Engineer: The target is kinesin light chain from Amphimedon queenslandica: MPLEASGLYELAQVQLQSGNIEVALDYLSEAVQLFAQVFGPLHVNIANCYKVIARIHHALGDSKLAISYQQKTVIMYERLLGSGPLQLYISLC
The starting minibinder is: MPENLTPEQERALADLAERLLPIAERAGSPAAAARARSLLRRARREGIPITLEDIFSIPDLLPFGD

The predicted pose of the binder on its target:
């Protein structure tokens, strides 16, 4: 499952280099779903998928969707890194 | 064209840069913090709106696979 999701992320990057934008978006969406199944809704790999999706929509000229996905990315970073003492307590064990 | 952004979209992008600065500091990424700070300074001093390309120029805080 984690290897499968990471593989979809890498395949999406290959498809972007080949100009297959719709296929890349499909792979990224599936990767997000699989990462969420394995790691739960808060994970750096999900945030990085959202970032790539934002870049794709920006390249397509869809600024509204690009901003929306970049907002999802930043919210994820805030929960992962800027949540305060809870993140520090996880490391105490 | 970058100038096709609505005022709401420009504010959203400025908000993203403002939120990324303290996150970059907490992540211990001085390059990301410096870039975010530089973008916010430029926007304030010169009145140039922050764009999506500006946001994407901020180095990744957490690399894929962490």
């Amino acid at each position: 499952m984690p290897l499968e999701a990471s593989g979809l992320y890498e395949l999406a990057q290959v498809q972007l280099q080949s100009g297959n934008i719709e296929v890349a978006l499909d792979y990224l969406s599936e990767a997000v779903q699989l990462f969420a199944q394995v790691f739960g809704p808060l994970h750096v790999n999900i945030a990085n998928c959202y970032k790539v999706i934002a870049r794709i929509h920006h390249a397509l000229g869809d600024s509204k969707l690009a901003i929306s996905y970049q907002q999802k990315t930043v919210i994820m970073y805030e929960r992962l890194l800027g949540s305060g003492p809870l993140q520090l307590y996880i490391s105490l064990c | 064209m970058p100038e096709n952004l609505t005022p709401e979209q420009e504010r959203a992008l400025a908000d993203l840069a403002e939120r990324l600065l303290p996150i970059a500091e907490r992540a211990g990424s001085p390059a990301a913090a410096a870039r975010a700070r530089s973008l916010l300074r430029r926007a304030r001093r010169e009145g140039i709106p922050i764009t999506l390309e500006d946001i994407f120029s901020i180095p990744d805080l957490l690399p894929f696979g962490d």

Analyst: Every structure and outcome here is a computed view of the interface, not a laboratory measurement.

Engineer: Binder I23, in helix 1, rests against target Y77, E78 and L81, while loop residue P63 grazes target V44 and N48. Does I23A/P63V impair binding?

Analyst: No, predicted binding is left intact, and the starting design stays. Alanine only brushes target L81, but binder L20 now reaches target Y77, which may compensate.

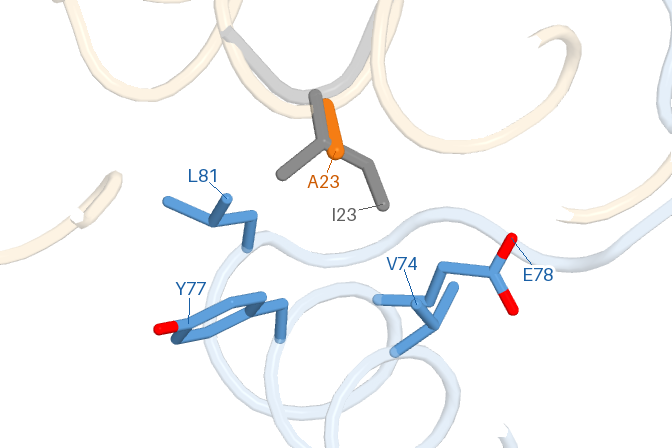
I23A beside target V74, Y77, E78 and L81, with the old side chain gray, the new orange and target residues blue. Each close-up shows one of several predicted models, with close polar atoms joined by dashes; some don't hold up in repeat predictions, and the text doesn't count them.

Engineer: In helix 3, binder L52 touches target H58, S63, A66 and I67, and binder F56 touches target A54, R55 and H58. Is L52R/F56H going to bind worse?

Analyst: Yes, far worse in the prediction. The binder sits differently, with both new residues meeting target L92. Polar replacements probably suit the original packing site poorly.

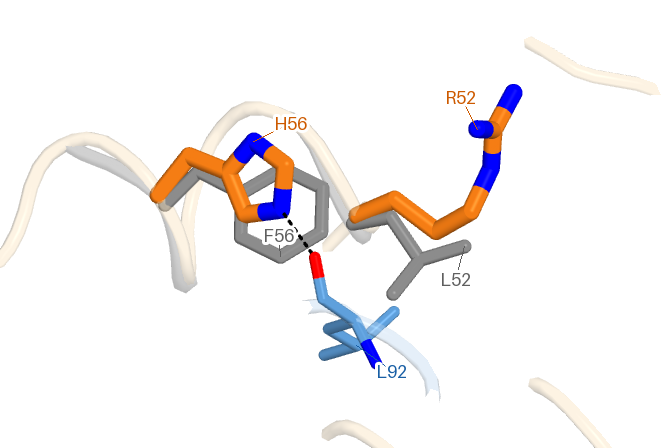
L52R/F56H near target L92, with the old binder laid onto the new pose.

Engineer: Binder Q9 touches target I67, as binder L52 does, and binder L61 touches target Y77. Would you expect Q9E/L52Y/L61V to help engagement?

Analyst: No, modelled engagement seems unaffected, so nothing is kept. Those contacts persist, and tyrosine also lies against target H58 and A66, suggesting room for a ring.

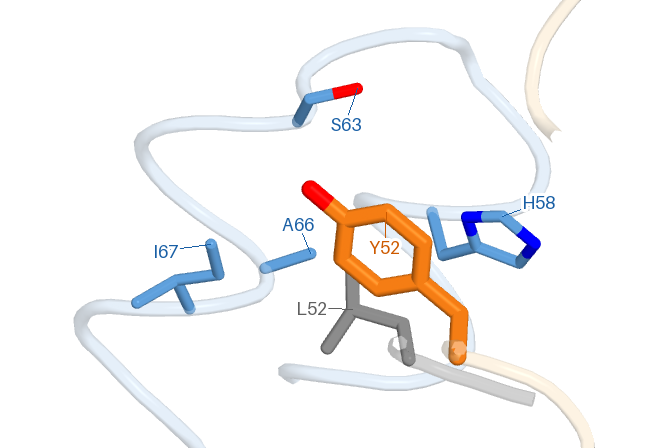
L52Y beside target H58, S63, A66 and I67.

Engineer: Binder R19 touches target V74 and forms a salt bridge with target E78. Does changing it along with the helix 3 pair, as R19Y/L52S/F56W, impair binding?

Analyst: Yes, predicted binding is severely impaired, and the binder cannot be placed reliably. Lost charge pairing, reduced packing or tryptophan's bulk could each contribute.

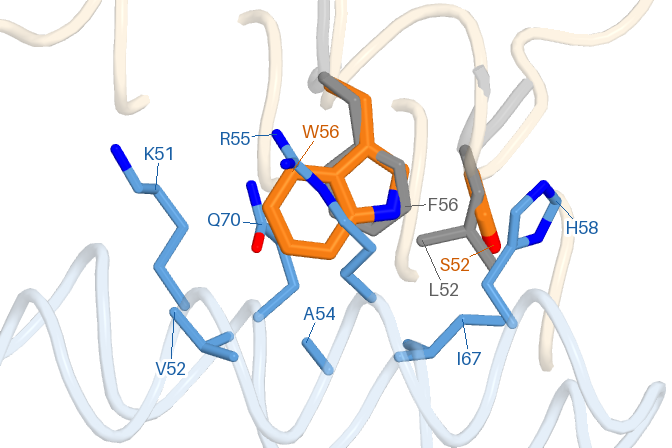
F56W and L52S near target A54, R55, H58 and I67.

Engineer: Binder L62 touches target V44 and L81, with a backbone hydrogen bond to target N48. Binder Q9 meets target I67, and binder S29 has no steady partner. Is Q9E/S29T/L62I going to bind worse?

Analyst: Yes, it is predicted to be worse. Isoleucine trades target L81 for Y77, and helix 1 loses some packing against target I67, Q71 and E78. That loosening may matter, but no single substitution can be blamed.

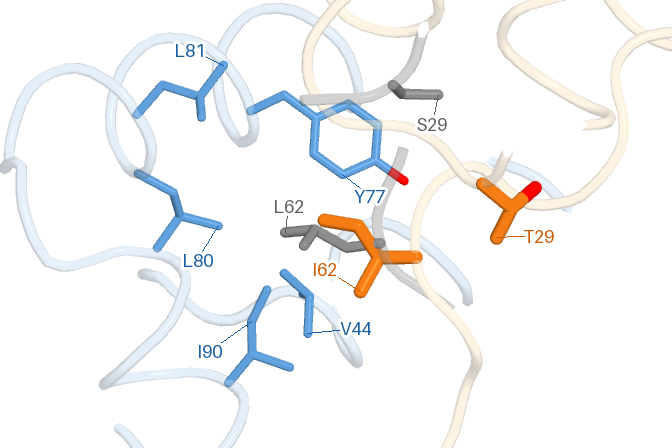
L62I and S29T, with target V44, Y77 and L81.

Engineer: Binder R41 makes no lasting contact, and binder D66 skims target V44 and N45. Would you expect R41E/D66Q to help?

Analyst: No, computed engagement seems unaffected, and the starting design stays. Glutamine only skims target V44, so both positions look peripheral.

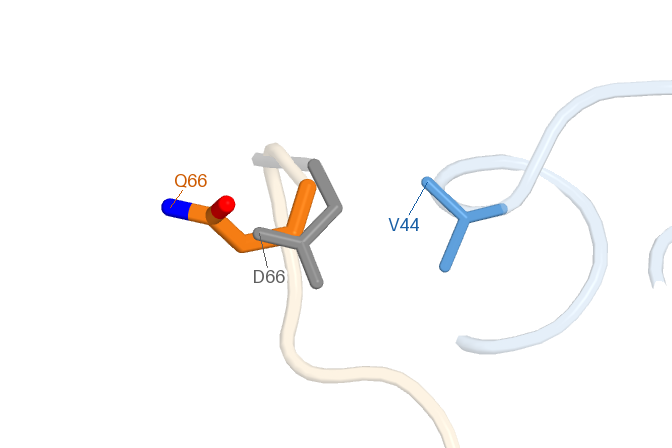
D66Q beside target V44.

Engineer: Binder M1 has no steady partner, while binder L52 sits against target H58, S63, A66 and I67. Does M1P/L52V impair binding?

Analyst: No, it improves predicted binding and becomes the best design so far. Valine keeps target H58 and I67, and proline gains no contact. The smaller side chain may fit more comfortably, though the contacts alone don't explain the gain.

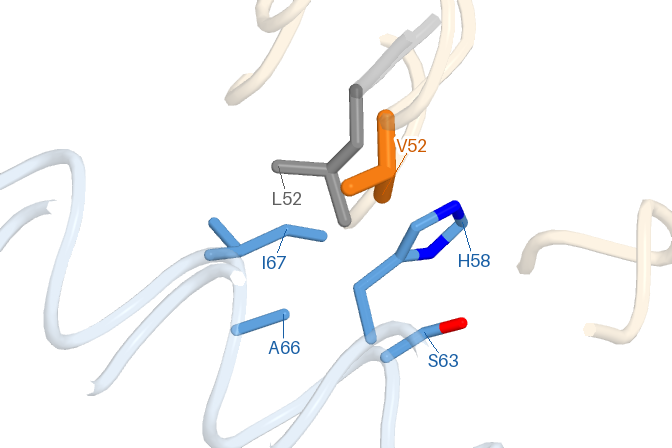
L52V beside target H58, S63, A66 and I67.

Engineer: Binder L16 lies on target Q70, Q71 and V74, binder Q9 on target I67, and binder L62 now on target V44 and Y77. Is Q9E/L16I/L62I going to bind worse?

Analyst: No, about equally in the prediction, and it isn't kept. Those contacts survive, and binder I62 adds target L86 and I90 without evident benefit.

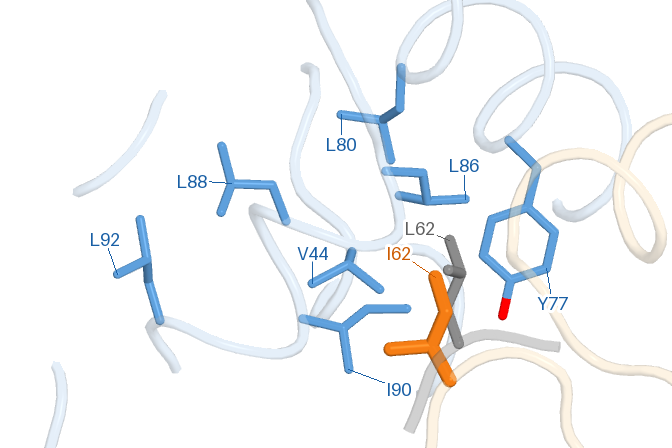
L62I near target V44, Y77, L86 and I90.

Engineer: Binder E10 has no regular contact, and binder V52 touches target H58 and I67. Would you expect E10K/V52L to help?

Analyst: No, it is expected to hinder engagement. Leucine keeps both partners, but binder L13 leaves target I67 and the backbone bond to target N48 disappears. Together with the M1P/L52V step, this suggests valine fits better here.

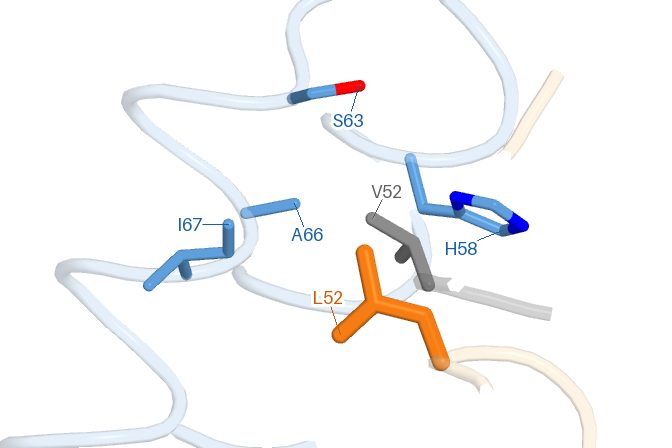
V52L beside target H58, S63, A66 and I67.

Engineer: Binder L16 covers target Q70, Q71 and V74; binder F56 covers target A54, R55, H58 and Q70; binder L61 meets target Y77. Does L16A/F56W/L61I impair binding?

Analyst: Yes, modelled binding falls sharply, with no dependable placement. Alanine may leave a gap, or tryptophan may crowd its site.

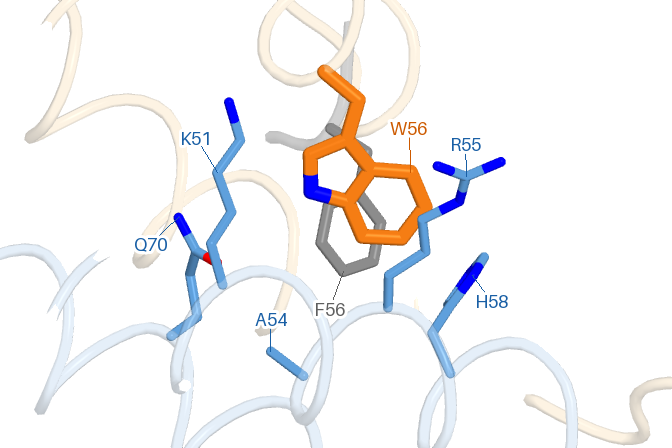
F56W near target K51, A54, R55, H58 and Q70.

Engineer: Binder Q9 meets target I67, binder R19 pairs with target E78, and binder F64 touches target Y9, F35, N45 and N48. Is Q9N/R19P/F64Y going to bind worse?

Analyst: Yes, far worse by prediction, and the arrangement is uncertain. Proline cannot form the salt bridge and could break helix 1, though its effect isn't isolated.

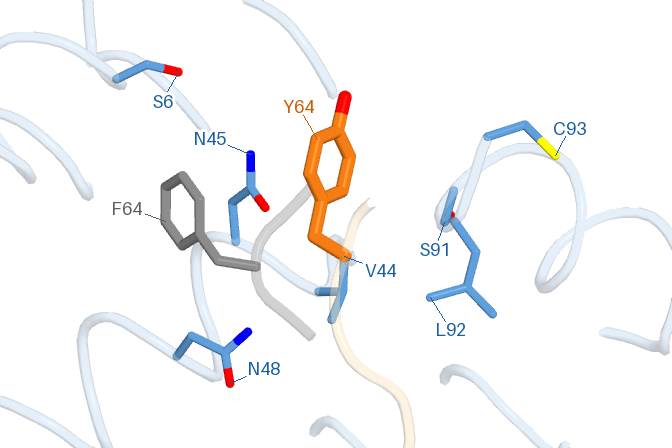
F64Y near target V44, N45 and N48, with the variant laid onto the earlier design's pose.

Engineer: Binder L13 touches target I67, binder F56 occupies the patch around target A54, and binder I58 has no steady contact. Would you expect L13F/F56Y/I58W to help?

Analyst: No, it is predicted to hinder engagement greatly. No trustworthy pose emerges. The larger aromatics might crowd the interface or disturb the binder's own fold.

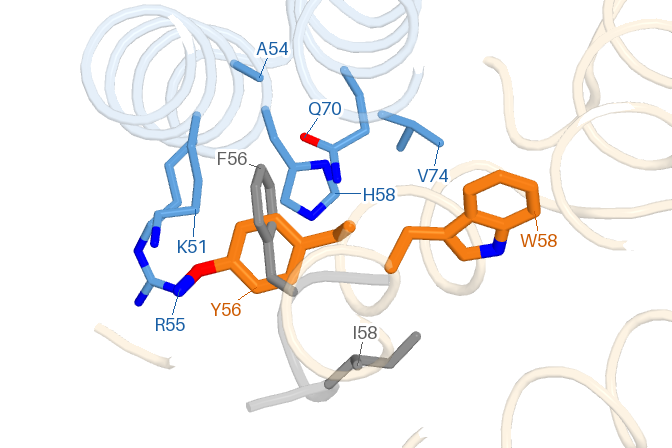
F56Y and I58W near target K51, A54, R55, H58 and Q70.

Engineer: Binder L16 rests on target Q70, Q71 and V74, binder L62 on target V44 and Y77, and binder P63 grazes target V44 and N48. Does L16E/L62F/P63L impair binding?

Analyst: Yes, computed binding suffers badly, leaving no reliable contacts to read. A charge against nonpolar target V74 is one plausible cause, and the altered loop is another.

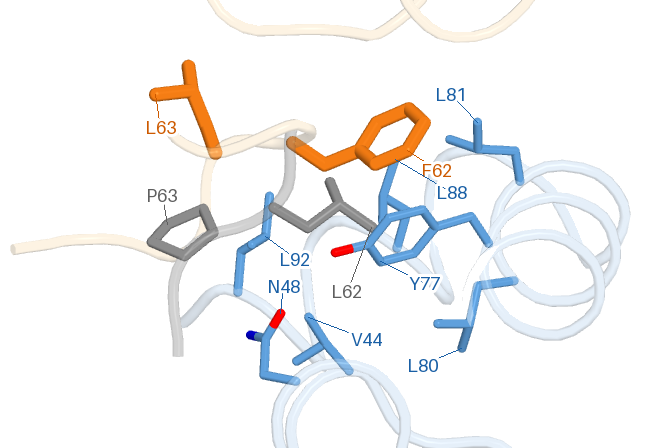
L62F and P63L near target V44, N48 and Y77, with the variant laid onto the earlier design's pose.

Engineer: Binder L16 and L62 have those same partners, while binder P59, in helix 3, has no steady one. Is L16I/P59M/L62R going to bind worse?

Analyst: No, it is predicted to bind better, and becomes the best design so far. Isoleucine keeps leucine's partners, methionine reaches target K51, Q70 and T73, and arginine makes no lasting contact. The pose shifts: binder F64 leaves target Y9 and replaces binder L61 on target Y77. Binder V52 and F64 gain backbone hydrogen bonds to target Q70 and K51 respectively, while binder D60 loses its salt bridge to target K51. Methionine may fill unused space, but releasing the loop could also contribute.

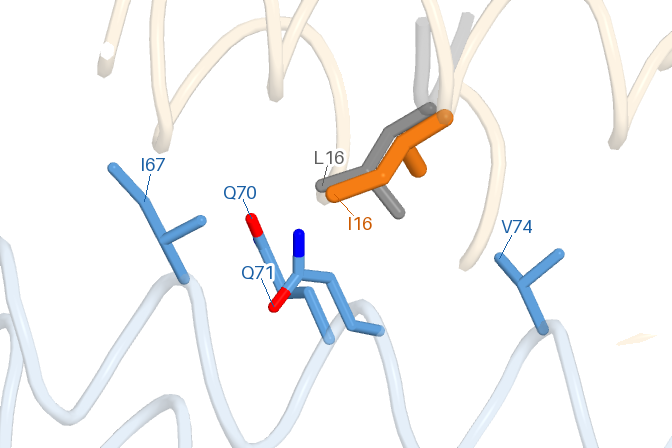
L16I beside target I67, Q70, Q71 and V74.

Engineer: Binder S29 and A43 both lack steady target contacts. Would you expect S29A/A43R to help?

Analyst: No, predicted engagement seems unaffected, and neither is kept. The replacements find no partner either, which probably explains it.

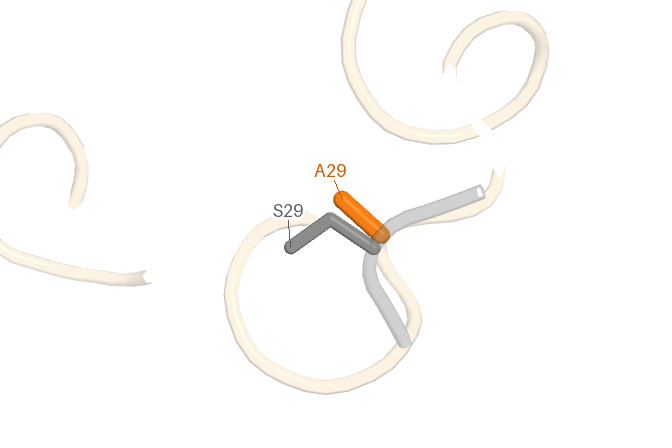
S29A, with no target residue close enough to draw.

Engineer: Binder V52 now touches target H58, A66 and I67, and binder M59 touches target K51, Q70 and T73. Does V52L/M59P impair binding?

Analyst: Yes, modelled binding is greatly impaired. Leucine keeps target H58 and I67, but proline hardly reaches target K51. The pose shifts, and binder F64 returns to target Y9, losing its backbone bond. Since binder I16 and R62 remain, they seem insufficient without valine, methionine or both.

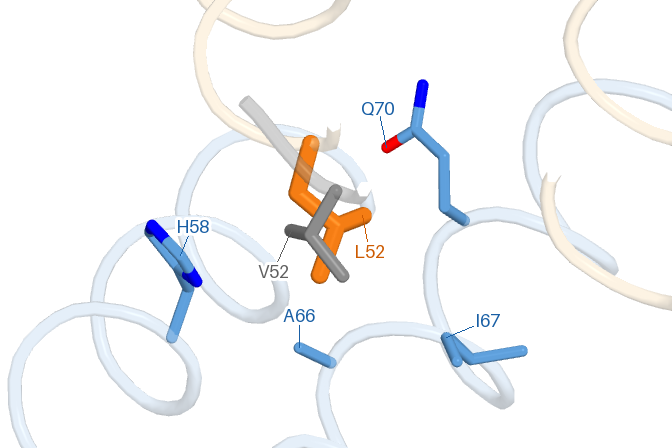
V52L beside target H58, A66, I67 and Q70.

Engineer: Binder A27 brushes target L88, Y89 and L92, and binder E53 hydrogen-bonds to target H58. Is A27M/E53T going to bind worse?

Analyst: No, about equally in the prediction, so it isn't kept. Threonine preserves the hydrogen bond, and methionine's packing against target L88 apparently adds little.

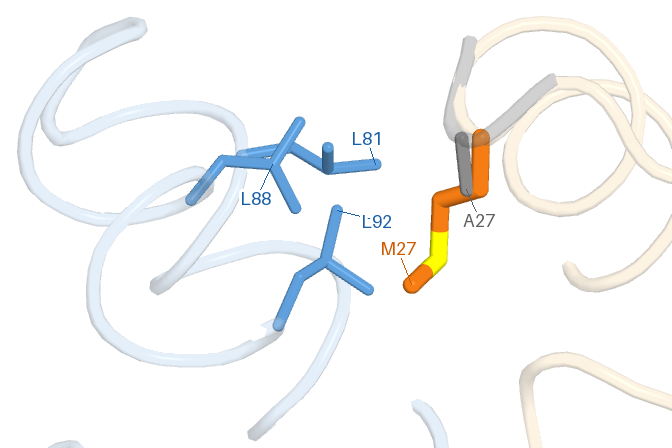
A27M near target L81, L88 and L92.

Engineer: Which design is best overall?

Analyst: The one carrying M1P/L16I/L52V/P59M/L62R, predicted to bind far better than the start, with a confidently modelled interface: PPENLTPEQERALADIAERLLPIAERAGSPAAAARARSLLRRARREGIPITVEDIFSIMDLRPFGD

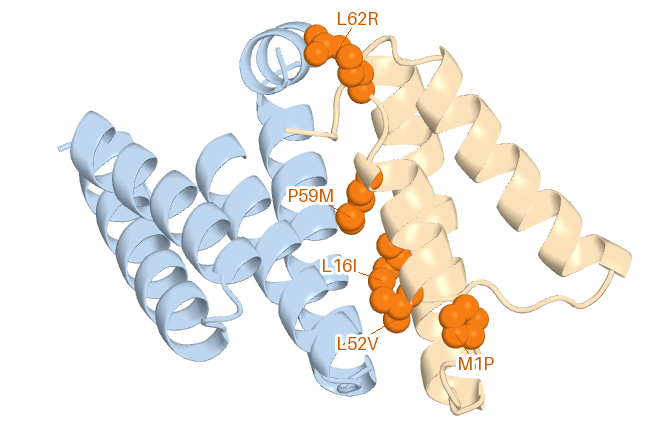
The final complex, with the target pale blue, the binder pale orange and side chains differing from the start as orange spheres.

Engineer: What does this target want from a binder?

Analyst: The predictions favor nonpolar packing from two binder helices. Helix 1 lays L13, I16, L20 and I23 along target I67, V74 and Y77, though position 23 appears to tolerate alanine. Helix 3 offers compact V52 to target H58 and I67, aromatic F56 to target A54 and R55, and long, flexible M59 to target K51, Q70 and T73. Binder F64 adds a ring against target Y77 and L92, while binder R19 and D60 form salt bridges with target E78 and R55.

The predictions disfavor variants with charge or alanine at binder position 16, arginine or serine at 52, or replacements for R19 or F56, as well as the paired return to L52 and P59. All of these come from combined substitutions, so each individual warning remains an inference.